# A minibinder against a pentapeptide repeat protein

The starting design is a 69-residue minibinder that rests a strand and two helices against loops near the N-terminus of its target, a pentapeptide repeat-containing protein from Planktothrix sp. (possibly a single domain of it). Nothing here has been tested in a lab: the structures and all effects on binding are a model's predictions.

Target sequence: MLTLIRTNLVEAKLEGADLLGANLQKANLRGANLKGADLSSANLIEADLSGADLRDTKFHSTTLRKANLKGADLSWSDLYQAFLEEAQFNNANLLNANLNNAKLEGTNFCGAIMPDGQKGKC

Starting binder sequence: MEKVIELPSGIEFDLKDFLVDVAAYLSGKDIEDLEIYKSLKSEEDREDFKALVEAFAKNEDVLKKLAEQ

This is the structural model for those sequences.
Amino acid sequence: MLTLIRTNLVEAKLEGADLLGANLQKANLRGANLKGADLSSANLIEADLSGADLRDTKFHSTTLRKANLKGADLSWSDLYQAFLEEAQFNNANLLNANLNNAKLEGTNFCGAIMPDGQKGKC
Amino acid sequence: MEKVIELPSGIEFDLKDFLVDVAAYLSGKDIEDLEIYKSLKSEEDREDFKALVEAFAKNEDVLKKLAEQ
Repeated sequence: MLTLIRTNLVEAKLEGADLLGANLQKANLRGANLKGADLSSANLIEADLSGADLRDTKFHSTTLRKANLKGADLSWSDLYQAFLEEAQFNNANLLNANLNNAKLEGTNFCGAIMPDGQKGKC
Repeated sequence: MEKVIELPSGIEFDLKDFLVDVAAYLSGKDIEDLEIYKSLKSEEDREDFKALVEAFAKNEDVLKKLAEQ
């Protein structure tokens, strides 16, 4: 298992990266390019993904509890069965993202572009 | 902002220095001869570093992407 706990990956160029099942708990991925990456089954609890490019990223069954996704671009991402409890999607772009079966207790969508294009409530 | 790798103990080292050690490992150098390994004082930190090197060696895709930073 790839272990990157608390790792500083600010603005890292990780387009298309295979991060399946990686442990990224509390990692700093602020502004990283993760377009098209596979983060399925990864642990991103409390990770900072603010402003990251997450277009087309796979998040199948990924744990994002309390993660910071403020201003991230998750358009066309696949969050099927993701654990998003208390995650912060403030002002994020979720256009055409798949949120089916995701766990959303306490998730903050204030100002986000939701999958259908409507604005998330504050 | 400098990219770093952190062990569970909280010890940090430069990502580029870590990737040099991983490349040496992939070229056949023993773990015990890697520069970061030799700098670590505790057996627990050495075991954690060894596990991290081995995990990166098996994940060539991520290794190559980080090396291109």

The binder's opening residues and first strand run along the target from R6 to A12. Its third helix lies over the target's L2, T3 and L4. Its fourth helix and the flanking loops cover the target's L2 and the stretch from A12 to L19. All mutations are in the binder, and each step starts from the best design so far and is judged against it.

## The first strand and the start of the fourth helix

What does E6Y+N59Y do? The binder's E6, in the first strand, forms a salt bridge with the target's R6. Its N59, in the loop before the fourth helix, hydrogen-bonds to the backbone of the target's D18.

Predicted affinity is lower, and the starting design stays. No reliable pose emerges, so the tyrosines' contacts are unknown. Either ring may be too bulky for its site, but this step cannot separate the two.

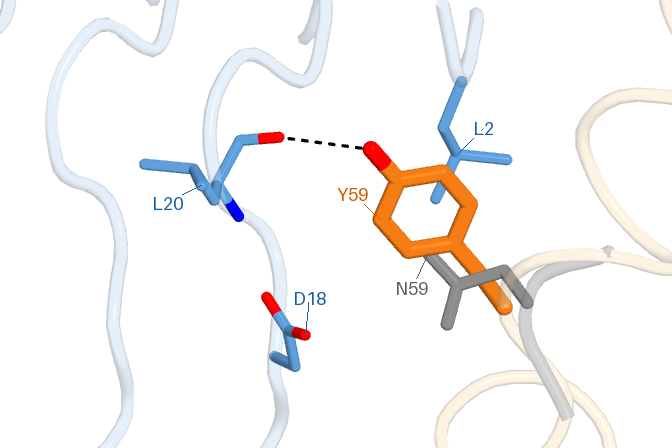
N59Y is shown beside the target's L2, D18 and L20, with the old side chain gray, the new one orange and target residues blue. The close-ups each come from a single predicted structure, whose polar contacts are dashed; the text goes by what most predictions agree on, which may be fewer bonds.

How does V4S fare? The binder's V4 sits in the first strand, where its backbone hydrogen-bonds to the backbone of the target's N8.

It outperforms the start by a wide margin in silico and is carried forward. Serine keeps the backbone bond. Elsewhere, the binder's I5 settles against the target's L4, while its K65 loses a hydrogen bond to the backbone of the target's E15. A smaller, polar side chain may let the strand seat more comfortably, though the contacts do not fully explain so large a gain.

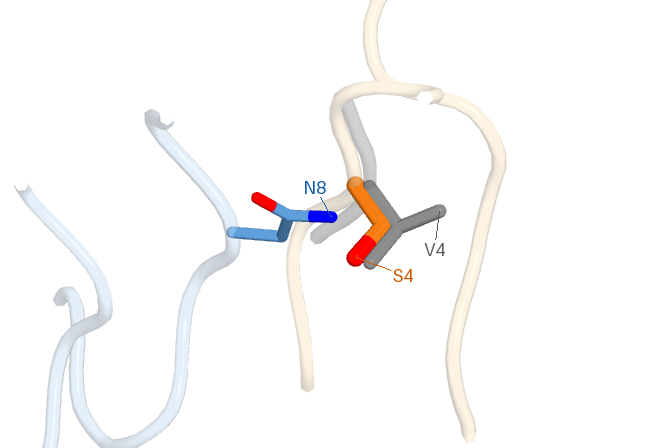
V4S is shown with the target's N8.

What about I5Q, next along the strand? The binder's I5 now makes a nonpolar contact with the target's L4.

Predicted affinity falls steeply, and the mutation is dropped. The model cannot place this variant with confidence. A flexible, polar glutamine is probably a poor substitute for isoleucine, whose branched hydrocarbon side chain suits both a strand and a leucine neighbor.

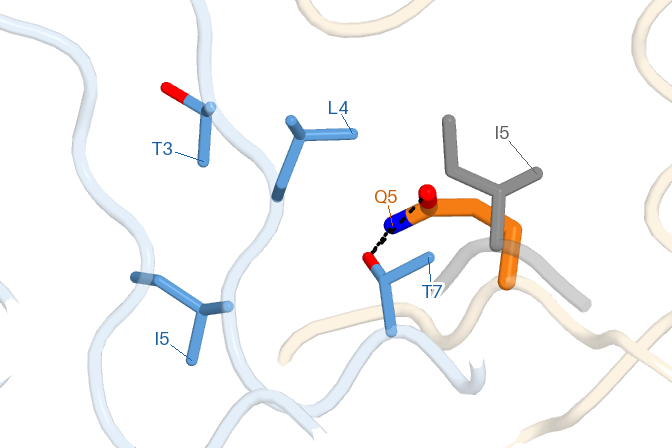
I5Q is shown with the target's T3, L4, I5 and T7.

What follows from D61R? The binder's D61, early in the fourth helix, hydrogen-bonds to the backbone of the target's D18.

This is expected to hurt badly, so aspartate stays. There is no trustworthy pose to inspect. Aspartate can accept a hydrogen bond from a backbone NH, whereas arginine is a much longer donor of opposite charge, and that mismatch may account for the loss.

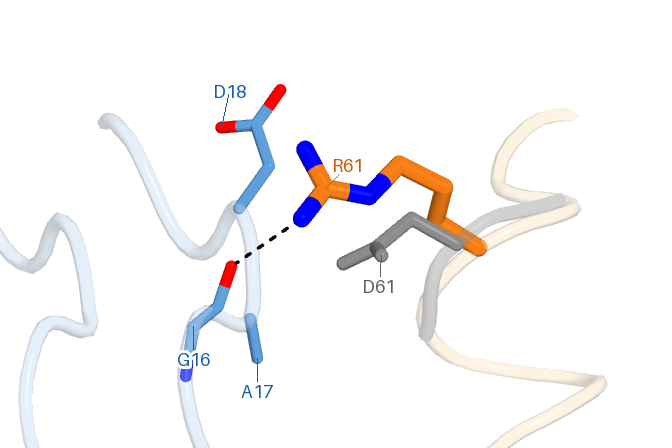
D61R is shown with the target's G16, A17 and D18.

How does the strand respond to I5V+L7G? The binder's I5 leans on the target's L4, and its L7 only grazes the target's R6.

The pair underperforms in silico and is set aside. Valine contacts the target's T7 instead of L4, glycine remains at the fringe of R6, and the binder's L66 picks up the target's L9. Both mutations remove nonpolar bulk, and glycine can loosen a strand, so either could be responsible.

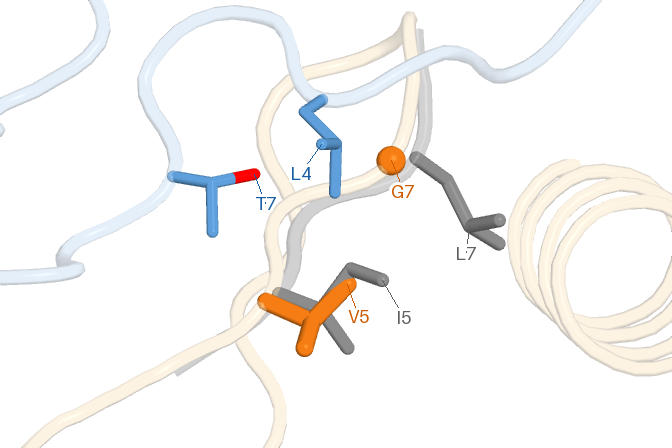
The I5V+L7G variant is shown near the target's L4 and T7.

And I5T on its own? The residue replaced is again the binder isoleucine that lies against the target's L4.

Predicted affinity is far lower, with no dependable pose, and I5 is retained. Threonine branches like isoleucine but is smaller and carries a hydroxyl. Together with the glutamine and valine results, this suggests that the position needs a full-sized hydrophobic side chain as well as a shape suited to a strand.

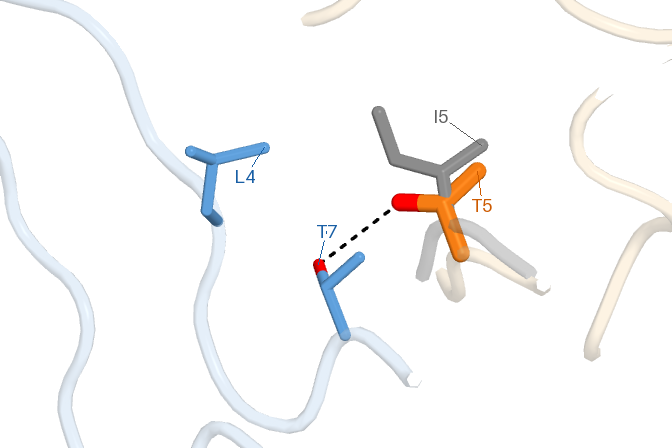
I5T is shown with the target's L4 and T7.

## The N-terminus, the strand and the third helix

What comes of M1E+E6A? The binder's M1 rests on the target's V10, and its E6 still holds the salt bridge to the target's R6.

The pair is expected to help and joins V4S in the best design so far. E1 only brushes V10. A6 stays against R6 without a salt bridge, and the binder's I5 eases away from the target's L4. The salt bridge thus appears dispensable, but these contacts do not explain the gain, and neither mutation can be credited alone.

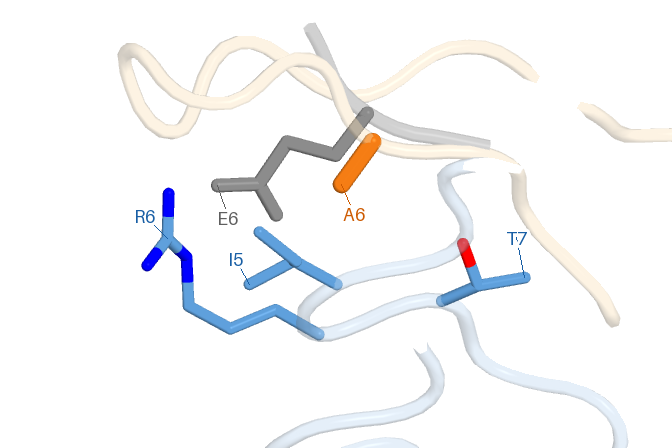
E6A is shown with the target's I5, R6 and T7.

Does L52I make a difference? The binder's L52, in the third helix, is by now only just within reach of the target's T3.

Predicted affinity is about the same, and leucine stays. Isoleucine is equally distant from T3, so swapping one isomer for the other probably changes little here. At the N-terminus, the binder's E1 gains contact with the target's V10, a hydrogen bond to its N28 and a salt bridge with its R30, all without a clear benefit.

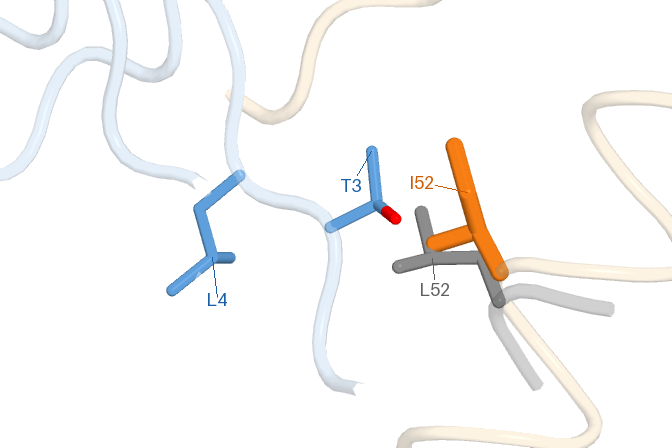
L52I is shown with the target's T3 and L4.

Where does K3M lead? The binder's K3, just before the strand, lies against the target's L9 and A12 and hydrogen-bonds to the backbone of its V10.

Predicted affinity is higher, and the mutation is kept. Methionine gives up the hydrogen bond but touches the target's N8 as well as L9 and A12. The binder's E1 also gains hydrogen bonds to the target's N8 and N28 and closer contact with its V10. Methionine offers much of lysine's reach without the charge, which likely suits the nonpolar patch formed by L9 and A12.

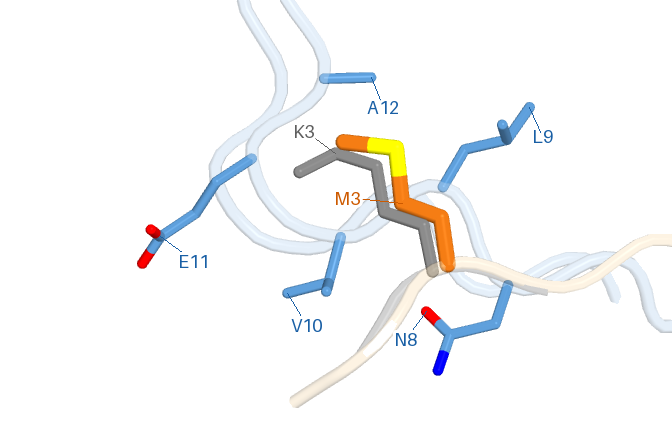
K3M is shown with the target's N8, L9, V10, E11 and A12.

How does I5Q behave in this changed setting? The binder's I5 now has only glancing contact with the target's L4 and T7.

It underperforms heavily in silico and is discarded. Glutamine lies against the target's T7 and hydrogen-bonds to it, and the binder's L66 reaches the target's L9, so the new contacts do not account for the loss. Since isoleucine matters even when it hardly meets the target, it may be supporting the binder's own fold or positioning the strand.

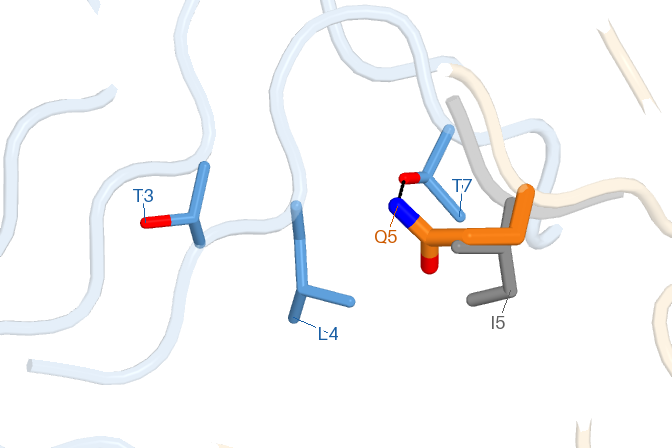
I5Q is shown with the target's T3, L4 and T7.

## The strand together with more distant sites

What happens with I5Q+Q69N? The binder's I5 skims the target's L4 and T7. Its C-terminal Q69 rests on the target's A12 and K13 and hydrogen-bonds to the K13 backbone.

The combination is expected to hurt severely and is not kept. Q5 again bonds to T7, and N69 preserves the contacts of Q69. However, the binder's A6 and P8 lose their hold on the target's R6, and its N59 loses the bond to the target's D18. I5Q alone produces a similarly large drop, so it is the likelier cause, and little can be concluded about Q69N.

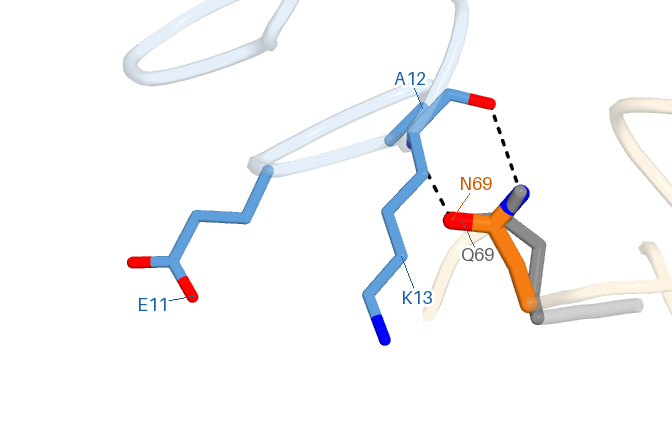
Q69N is shown with the target's E11, A12 and K13.

And if the pairing is I5Q+L52I? Both binder residues are marginal contacts, I5 with the target's L4 and T7, and L52 with its T3.

Predicted affinity is lower, though less drastically than with I5Q alone, and the best design so far stands. Q5 hydrogen-bonds to the target's T7 and to the backbone of its T3, while I52 now sits firmly against T3. L52I may soften the loss by helping both residues reach T3, but it does not make up for the missing isoleucine at position 5.

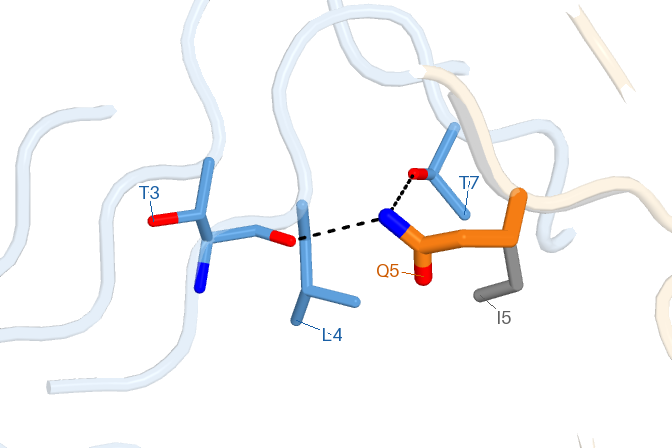
I5Q, from the I5Q+L52I variant, is shown with the target's T3, L4 and T7.

## Around the rim of the interface

What is the effect of A55S? The binder's A55, in the third helix, lightly touches the target's M1 and L2.

It performs about equally in silico, and alanine stays. Serine fits against the target's L2, and the binder's I5 and L66 gain contact with the target's T7 and L9, respectively. The binder's N59 loses its bond to the backbone of the target's D18. These shifts may cancel out, or the site may simply accept either small residue.

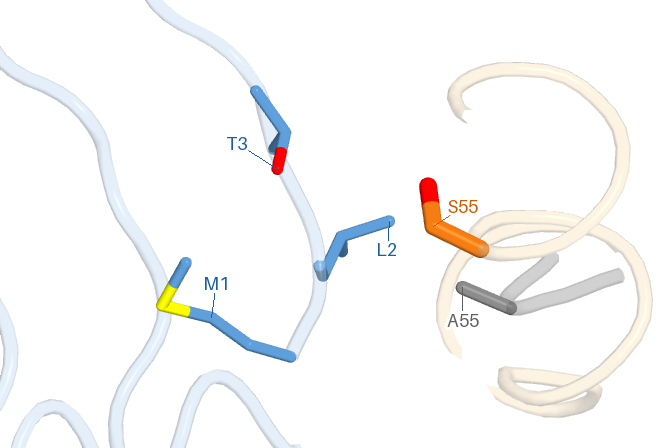
A55S is shown with the target's M1, L2 and T3.

How is P8L received? The binder's P8, in the loop after the strand, uses its backbone to hydrogen-bond to the target's R6.

It is expected neither to help nor to hurt, and is not adopted. Leucine keeps the same bond, and the binder's L66 adds contact with the target's L9. Because position 8 binds through its main chain, the side chain probably matters little.

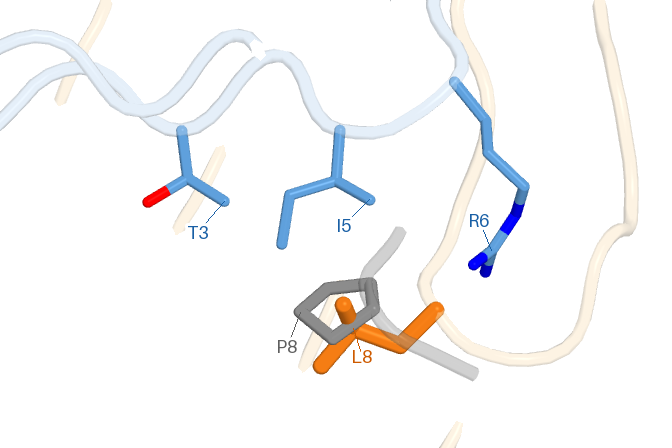
P8L is shown with the target's T3, I5 and R6.

What does E1Q change? The binder's E1 lies against the target's N8 and V10, hydrogen-bonds to its N8 and N28, and forms a salt bridge with its R30.

Predicted affinity is essentially unchanged, so glutamate remains. Glutamine keeps the packing against N8 and V10 but loses the hydrogen bonds and the salt bridge. Those polar links seem to add little, perhaps because water competes for them at a mobile chain end.

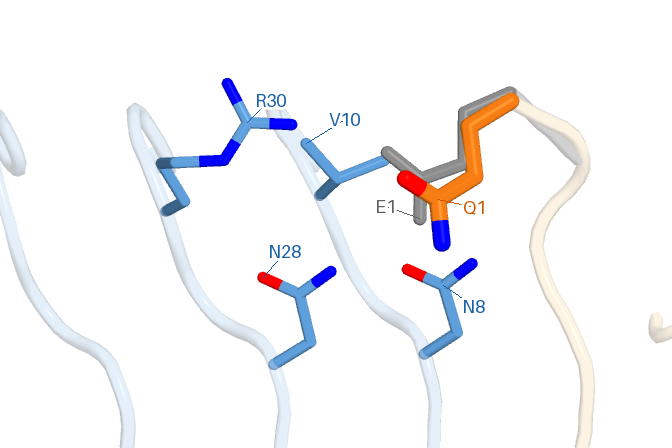
E1Q is shown with the target's N8, V10, N28 and R30.

How does K65R turn out? The binder's K65, in the fourth helix, stretches across the target's L14 and A17.

The variant underperforms in silico, and lysine stays. Arginine keeps those contacts, reaches the target's G16, and hydrogen-bonds to the backbones of its E15 and G16. The added contacts do not explain the loss, though confining a larger charged group against this loop might cost more than the bonds return.

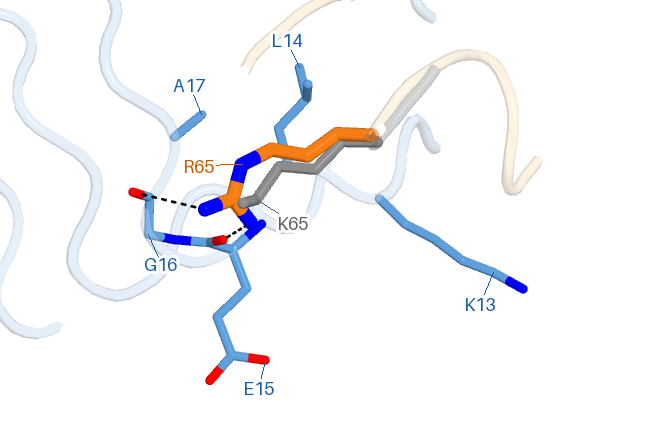
K65R is shown with the target's K13, L14, E15, G16 and A17.

## What this target wants

The best design overall carries M1E+K3M+V4S+E6A. It far outperforms the start in silico, and its interface is predicted with confidence.

Final binder sequence: EEMSIALPSGIEFDLKDFLVDVAAYLSGKDIEDLEIYKSLKSEEDREDFKALVEAFAKNEDVLKKLAEQ

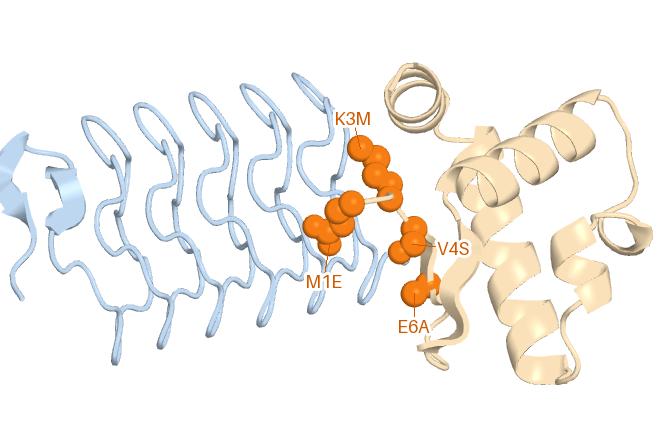
The whole final complex is shown with the target pale blue, the binder pale orange, and the side chains that differ from the start as orange spheres.

The predictions favor a binder whose N-terminal segment follows the target through backbone hydrogen bonds, from binder positions 2 and 4 to the target's N8 and from position 8 to its R6. Along that segment they favor a small serine at 4, an uncharged methionine at 3 over the target's L9 and A12, and isoleucine at 5. Alanine is accommodated at 6, and salt bridges from positions 1 and 6 appear optional.

On the helical side, the binder's F56, V62 and L66 provide nonpolar cover for the target's L2, L4, L14 and L19, although none of the three is varied here. The predictions favor keeping aspartate at 61 against the backbone of the target's D18, and lysine at 65 across its L14 and A17. The binder's N59 and Q69 add amide side chains that bond to the target's backbone. Positions 1, 8, 52 and 55 each tolerate the single replacement tried alone there.

The predictions argue against polar residues at binder position 5, arginine at 61 or 65, and the combinations E6Y+N59Y and I5V+L7G. They also caution against choosing a mutation for its extra hydrogen bonds, since both I5Q and K65R add them while lowering predicted affinity.